Client: How can a nanobody grip a surface where exposed hydrophobic side chains sit among polar groups that need partners once water is displaced? My target is a glutathione S-transferase from Rhodobacterales.

Target sequence: MKLYYAAASPFVRKVLIALHETNLLDQVEVVPVAVNPFSPGDVVPALNPLGKIPCLELADGTTLYDSRIITRYLSTLAPASEIYPDDDSLWDALTLEATADGIMDAAVTMIYELRIRPEDKVYKEFIDAQWQKIDRALSAIESRWMTQLNEQKNLPVLAVAAALDYVDFRHDDRNWRDTHPTLATWEAEIRERPSLVATIPVG

Starting nanobody: EVQLVESGGGLVQTGDSLRLSCAASGSITNVFVDAWFRQAPGKQRELVARVFFFGVIEYADFAKVRFTISRDTAKQTVYLQMSSLRPEDTAVYYCAVITTTETYWGQGTQVTVSS

Consultant: It has to cover the nonpolar patches while satisfying the polar groups around them. All structures and outcomes here are computed, with no experimental measurement behind them. Numbering runs sequentially along each chain, without an antibody scheme. Mutations are always in the binder, and each variant is compared with the reference, the best design so far.

Client: What does F52M+V56T+T101E do?

Consultant: It is strongly disfavored by the calculation, with no reliable binding pose. In the reference, binder Val56 packs against target Tyr5 and Val30, while Phe52 and Thr101 only graze the target. A hydroxyl at 56 may suit that nonpolar contact poorly, but the mutations cannot be separated.

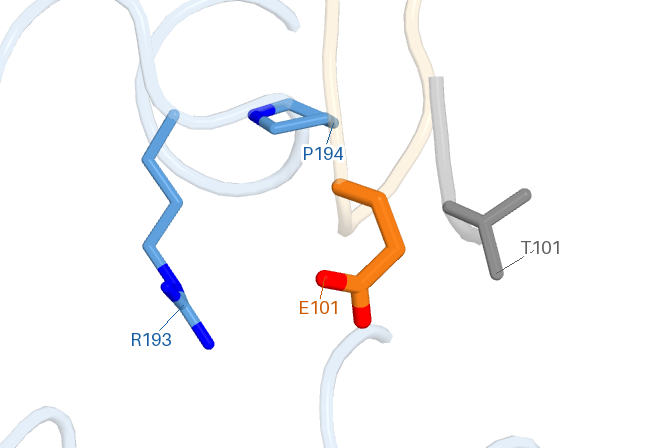
T101E is overlaid on the reference pose near target Arg193 and Pro194, with the old side chain gray, the new one orange and target residues blue. Here and below, any dashes link polar atoms that lie close in one sampled model; a bond that most other predictions lack is treated as absent in the text.

Client: And F32L+T99I?

Consultant: The predicted effect is strongly negative, and the pose becomes uncertain. Binder Phe32 in CDR1 normally covers target His20, Leu25, Ala198 and Thr199, which leucine may do less fully. Binder Thr99 hydrogen-bonds to His20 through its backbone, so isoleucine would disturb that bond only indirectly.

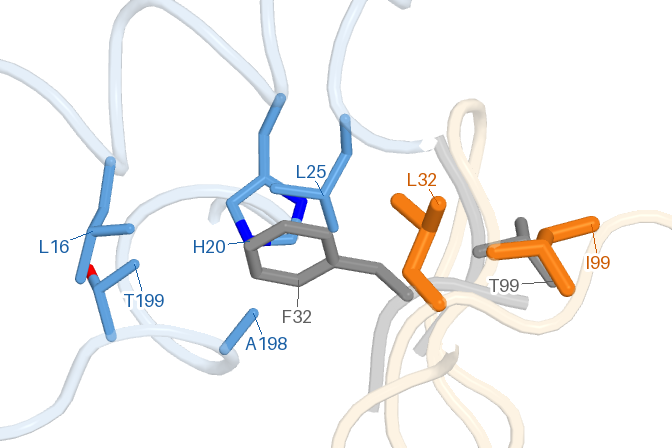
F32L+T99I is shown with target Leu16, His20, Leu25, Ala198 and Thr199.

Client: How does Y59H+T100L fare?

Consultant: It is predicted to be very damaging. No dependable pose emerges. Binder Thr100 in CDR3 hydrogen-bonds to target Asn23, and leucine has no hydroxyl to offer. Binder Tyr59 only brushes target Val202, leaving its part unclear.

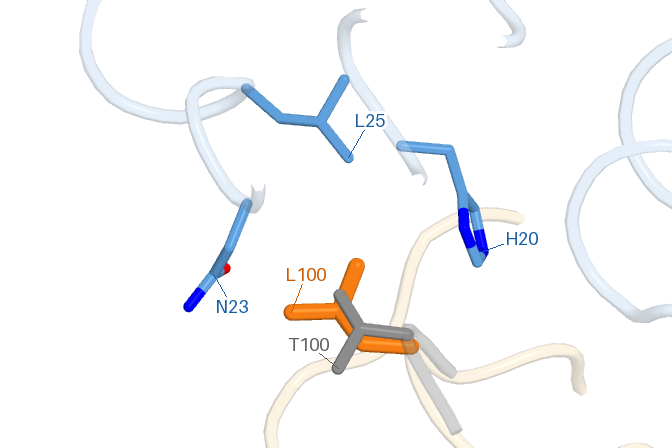
T100L is shown beside target His20, Asn23 and Leu25.

Client: What about F32S+Y59K?

Consultant: The calculation disfavors it and cannot place the binder reliably. Serine removes the ring lying over target His20 and Leu25, and lysine adds a charge near target Val202. Either could contribute.

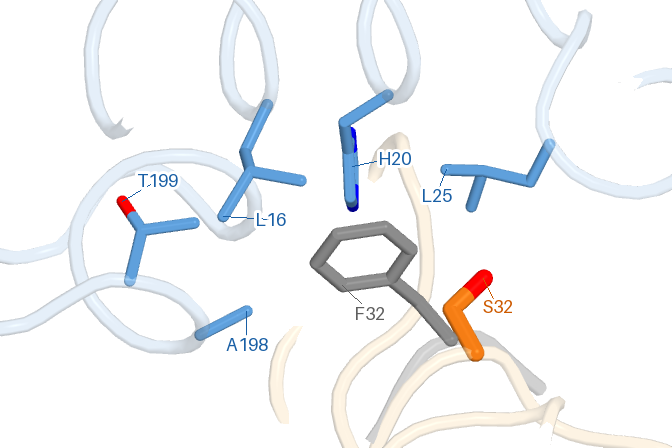
F32S is overlaid on the reference pose among target Leu16, His20, Leu25, Ala198 and Thr199.

Client: Suppose we take F32N+T99S+T101S?

Consultant: The predicted effect is severely negative, without a trustworthy pose. Asparagine replaces the binder's ring at 32 with a polar amide, and both CDR3 threonines lose a methyl group. Reduced nonpolar surface is one possible explanation.

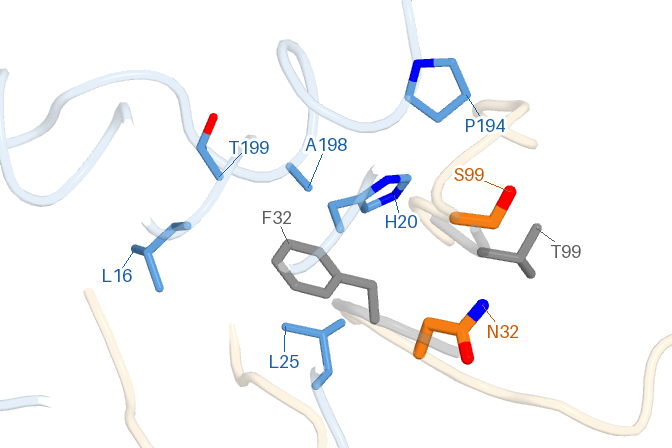
F32N+T99S is overlaid on the reference pose near target His20, Leu25, Pro194 and Ala198.

Client: What happens with F54P+Y59S?

Consultant: This pair is heavily disfavored, and its placement is unresolved. Binder Phe54 in CDR2 rests against target Val30, on a strand. Proline removes the ring and constrains the backbone, which could reshape the loop, though losing Tyr59 may also matter.

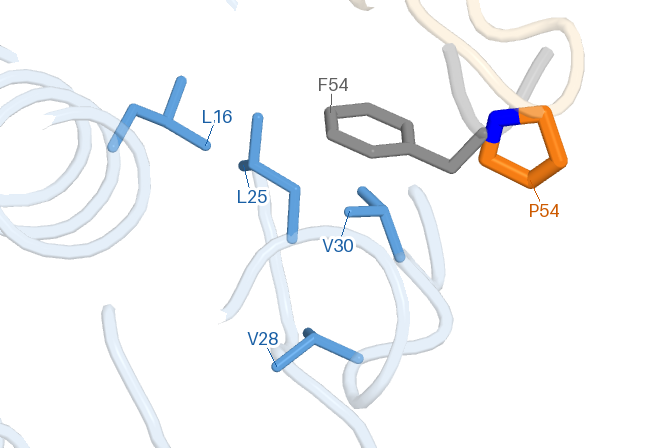
F54P is overlaid on the reference pose near target Leu16, Leu25, Val28 and Val30.

Client: And F53W+V56T?

Consultant: It is predicted to be highly damaging, with no convincing pose. Binder Phe53, which lies against target Asp26, grows larger, while position 56 becomes more polar beside target Tyr5 and Val30. Both variants containing Thr56 fare badly, which casts suspicion on it without isolating it.

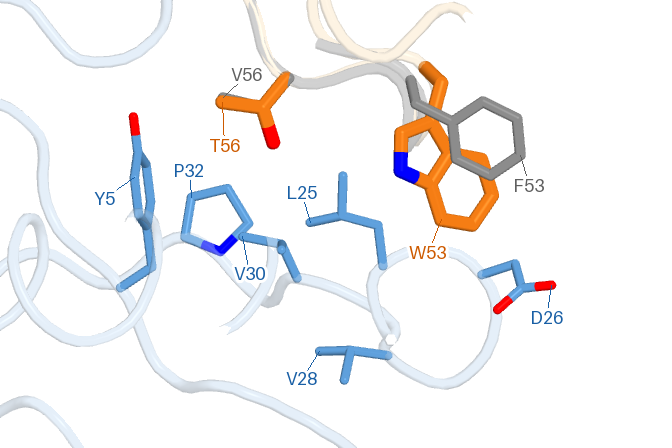
F53W+V56T is overlaid on the reference pose near target Tyr5, Asp26, Val30 and Pro32.

Client: How about Y59F+I98K+T100S?

Consultant: The calculation strongly disfavors it and finds no settled pose. Binder Ile98 sits on target Pro194, Val197 and Ala198, a nonpolar helical patch where burying lysine's charge is probably costly. The other mutations are chemically milder, but cannot be cleared.

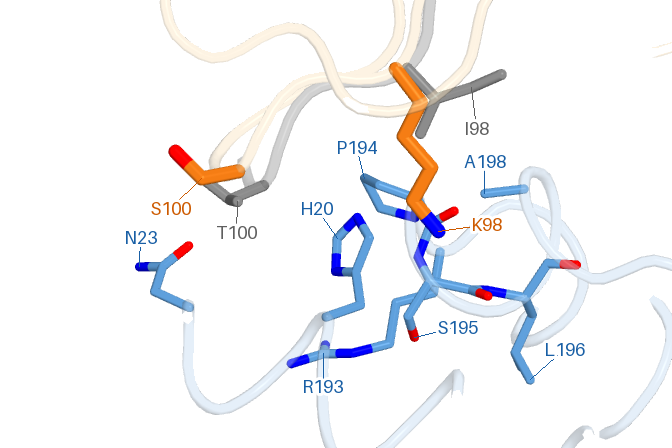
I98K+T100S is overlaid on the reference pose near target His20, Asn23, Pro194 and Ala198.

Client: What does V33Y+F52K+T103R give?

Consultant: A large negative predicted effect, and no credible pose. Binder Val33 packs against target Ala198, where tyrosine may be too bulky. Positions 52 and 103, previously in only light contact, bring charges near target Ala198 and Val197.

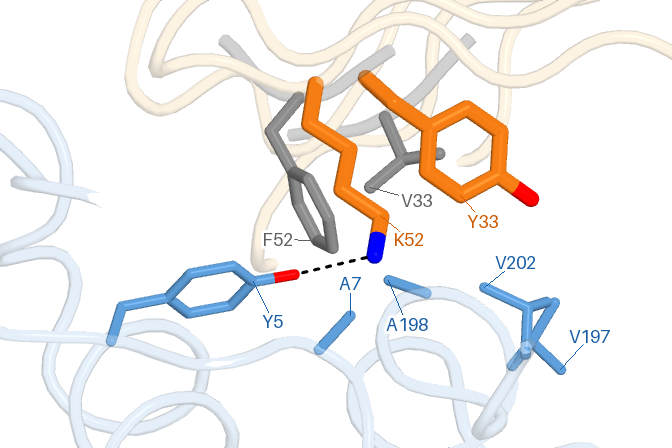
F52K+V33Y is shown with target Tyr5, Ala7, Val197, Ala198 and Val202.

Client: And F52M+F53W+T103I?

Consultant: This is strongly favored by the calculation and becomes the reference. Binder Trp53 lies on target Leu25 and Val30, where Phe53 lay on Asp26. Ile103 packs against target Pro194 and Val197, which threonine only skimmed, and Met52 lightly touches target Leu16 and Ala198. Binder Phe54 gains target Tyr5, while Val56 leaves Tyr5 and Val30. Better hydrophobic coverage may explain the gain, but no single mutation can take the credit.

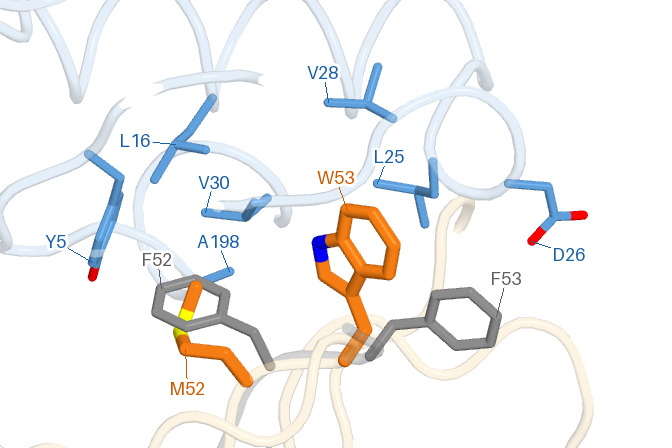
F53W+F52M is shown with target Leu16, Leu25, Asp26, Val30 and Ala198.

Client: What does F54L+E102P do on that background?

Consultant: It is predicted to be severely damaging, leaving no reliable pose. Binder Phe54 spans target Tyr5 and Val30, and leucine lacks its flat aromatic face. Glu102 hardly contacts the target, but proline there could distort CDR3.

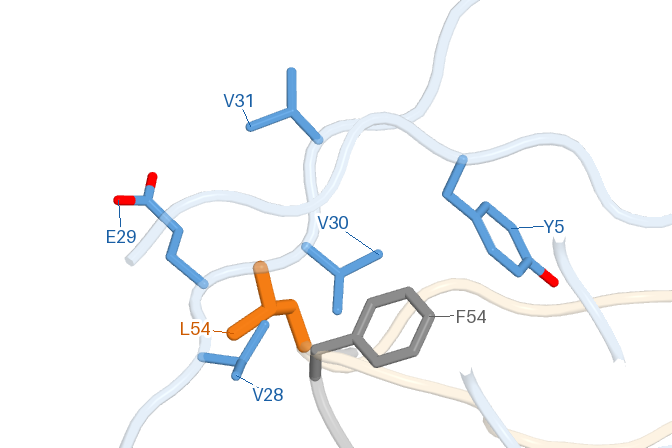
F54L is overlaid on the reference pose near target Tyr5, Glu29 and Val30.

Client: And F32L+R50G+F54L?

Consultant: The predicted effect is strongly negative. Binder Leu32 keeps target His20 and Leu25 but loses Ala198 and Thr199. Gly50 gives up arginine's hydrogen bonds to the backbone of target Ala198 and Ile200. Leu54 meets target Glu29 instead of Tyr5 and Val30, seemingly a poorer match for a nonpolar side chain.

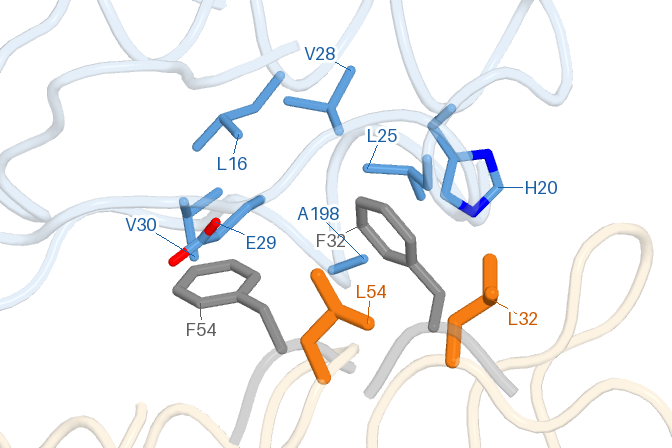
F32L+F54L is shown with target His20, Leu25, Glu29, Val30 and Ala198.

Client: How does F32S+R50T+T100K compare?

Consultant: It is predicted to be tolerated, with little change, and the reference stays. Binder Ser32 only grazes the former site of the ring, Thr50 has no lasting target contact, and Lys100 keeps target Asn23 but loses Leu25. Binder Thr99 loses its bond to target His20, while Phe37 gains target Ile200. The contacts do not explain the tolerance, but Phe32 and Arg50 appear dispensable in this combination.

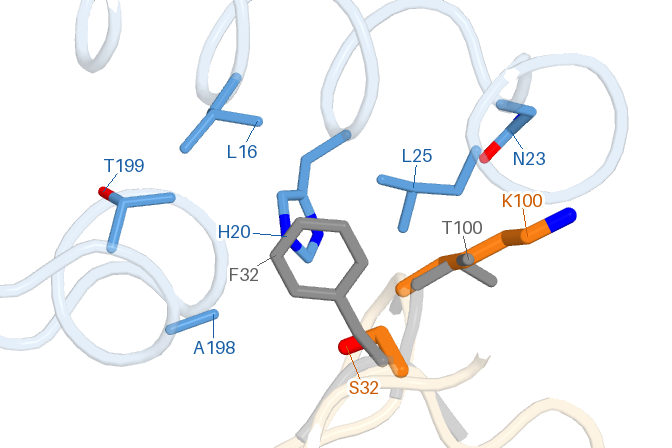
F32S+T100K is shown with target His20, Asn23, Leu25 and Ala198.

Client: What about Y59F+I98L?

Consultant: The calculation disfavors it. Binder Leu98 retains target Val197 and Ala198 but loses Pro194, suggesting that branching matters as well as hydrophobicity. Phe59 remains peripheral, near target Val202 and Gly203, although its missing hydroxyl could contribute.

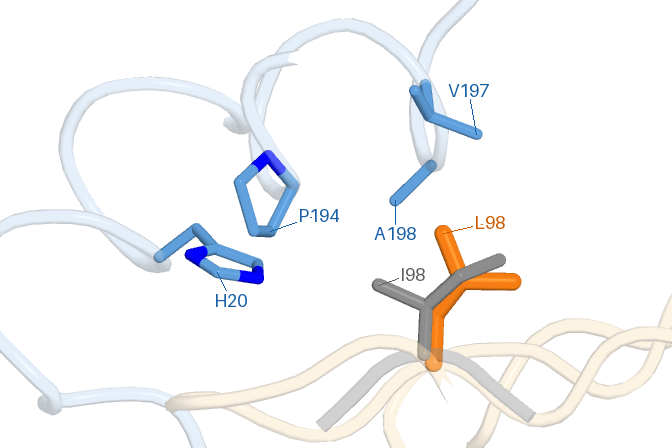
I98L is shown with target His20, Pro194, Val197 and Ala198.

Client: And F32V+R50W+V56I?

Consultant: The predicted effect is negative. Binder Trp50 spreads across target Ala198, Thr199, Ile200 and Val202 without arginine's hydrogen bonds, and Ile56 reaches target Tyr5 and Pro32. Meanwhile Val32 loses target Ala198 and Thr199, Leu47 loses target Ile200 and Val202, and Trp53 loses target Val30. The added bulk may displace packing elsewhere.

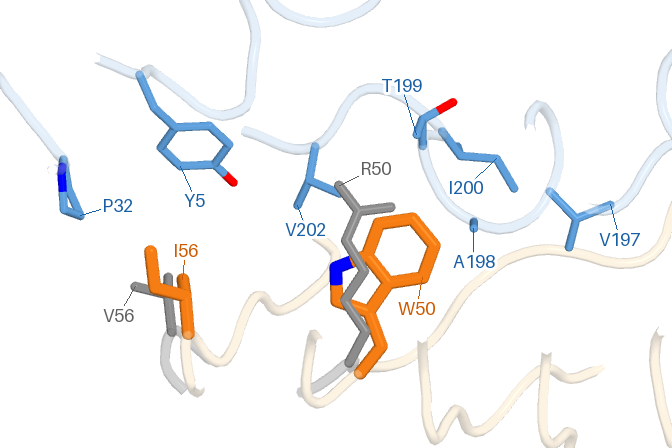
R50W+V56I is shown with target Tyr5, Pro32, Ala198, Ile200 and Val202.

Client: What does V33I+W53F do?

Consultant: It is predicted to be advantageous and becomes the reference. Binder Ile33 still packs against target Ala198, and the restored Phe53 keeps tryptophan's partners, target Leu25 and Val30. Binder Phe32 now reaches target Leu16, and Phe37 replaces Leu47 against target Ile200. A subtle improvement in fit is plausible, from either mutation or both.

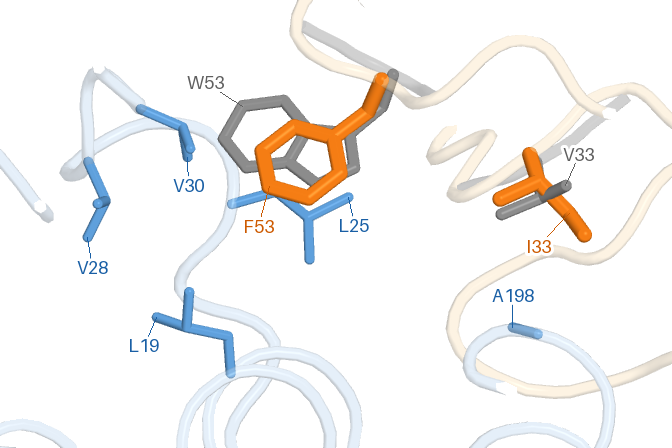
W53F+V33I is shown with target Leu19, Leu25, Val28, Val30 and Ala198.

Client: How does F53I+F54V+T100L fare?

Consultant: It is heavily disfavored by the calculation. Binder Ile53 loses target Val30, and Val54 loses target Tyr5. Leu100 packs against target His20 and Asn23 but lacks the hydrogen bond to Asn23. Binder Gln44 also loses its bond to target Arg191. The smaller CDR2 side chains probably cover the target less well than the rings do.

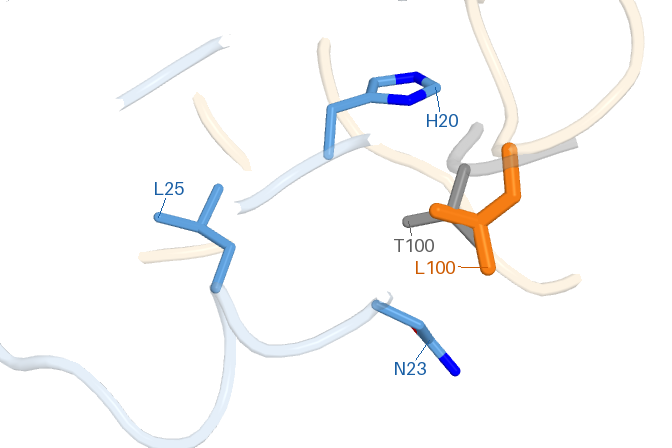
T100L is shown with target His20, Asn23 and Leu25.

Client: And I33A+F53W+I103T?

Consultant: The predicted effect is roughly neutral, so the reference stays. Binder Ala33 loosens contact with target Ala198, Thr103 does likewise at target Pro194 and Val197, and Thr100 loses its bond to target Asn23. In possible compensation, Trp53 adds target Leu16, Leu47 gains target Ile200, and Trp105 gains target Val197.

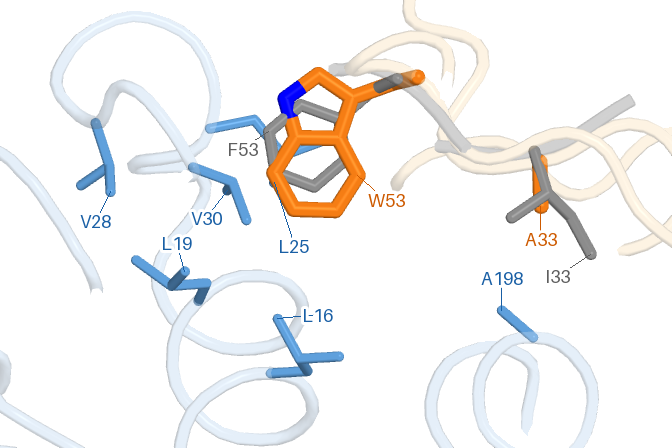
F53W+I33A is shown with target Leu16, Leu25, Val30 and Ala198.

Client: Which design comes out best overall?

Consultant: The one carrying V33I+F52M+T103I, with position 53 back at phenylalanine. The calculation strongly favors it over the start and models its interface with confidence.

Final nanobody: EVQLVESGGGLVQTGDSLRLSCAASGSITNVFIDAWFRQAPGKQRELVARVMFFGVIEYADFAKVRFTISRDTAKQTVYLQMSSLRPEDTAVYYCAVITTTEIYWGQGTQVTVSS

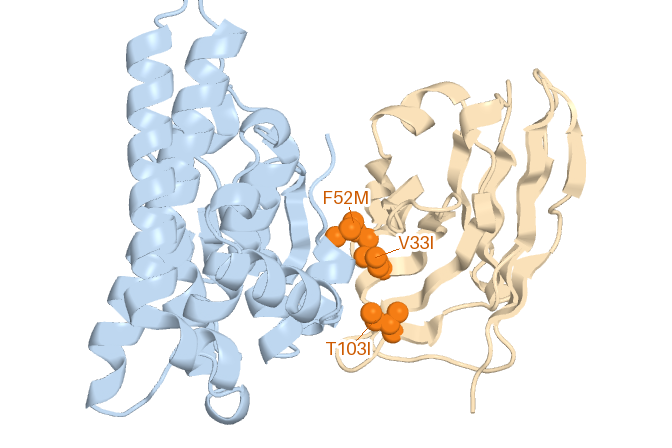
The final complex shows the target in pale blue, the binder in pale orange and side chains differing from the start as orange spheres.

Client: So what does this target want from a binder?

Consultant: The predictions favor aromatic rings in CDR2: phenylalanine or tryptophan at binder position 53, over target Leu25 and Val30, and phenylalanine at 54, over target Tyr5 and Val30. They also favor binder Ile98 on target Pro194, Val197 and Ala198. Ile33 and Ile103 add packing there, though smaller residues are tolerated alongside Trp53. Met52 belongs to the best designs, but its contribution is not isolated.

Around that core, binder Phe32 covers target Leu16, His20 and Leu25, Arg50 bonds to the target backbone, and Thr100 bonds to target Asn23, yet these can be replaced together with little predicted cost. The modelled interface also pairs binder Gln44, Arg45 and Glu58 with target Arg191, Glu192 and Tyr5, respectively, and these binder positions are untested.

The predictions argue against replacing binder Phe54, Ile98, Tyr59 or Thr99, and against threonine at 56 or leucine at 100. Each warning rests on combined mutations, so the safest reading is to preserve the shape of the hydrophobic contacts and keep new charges off the nonpolar patches.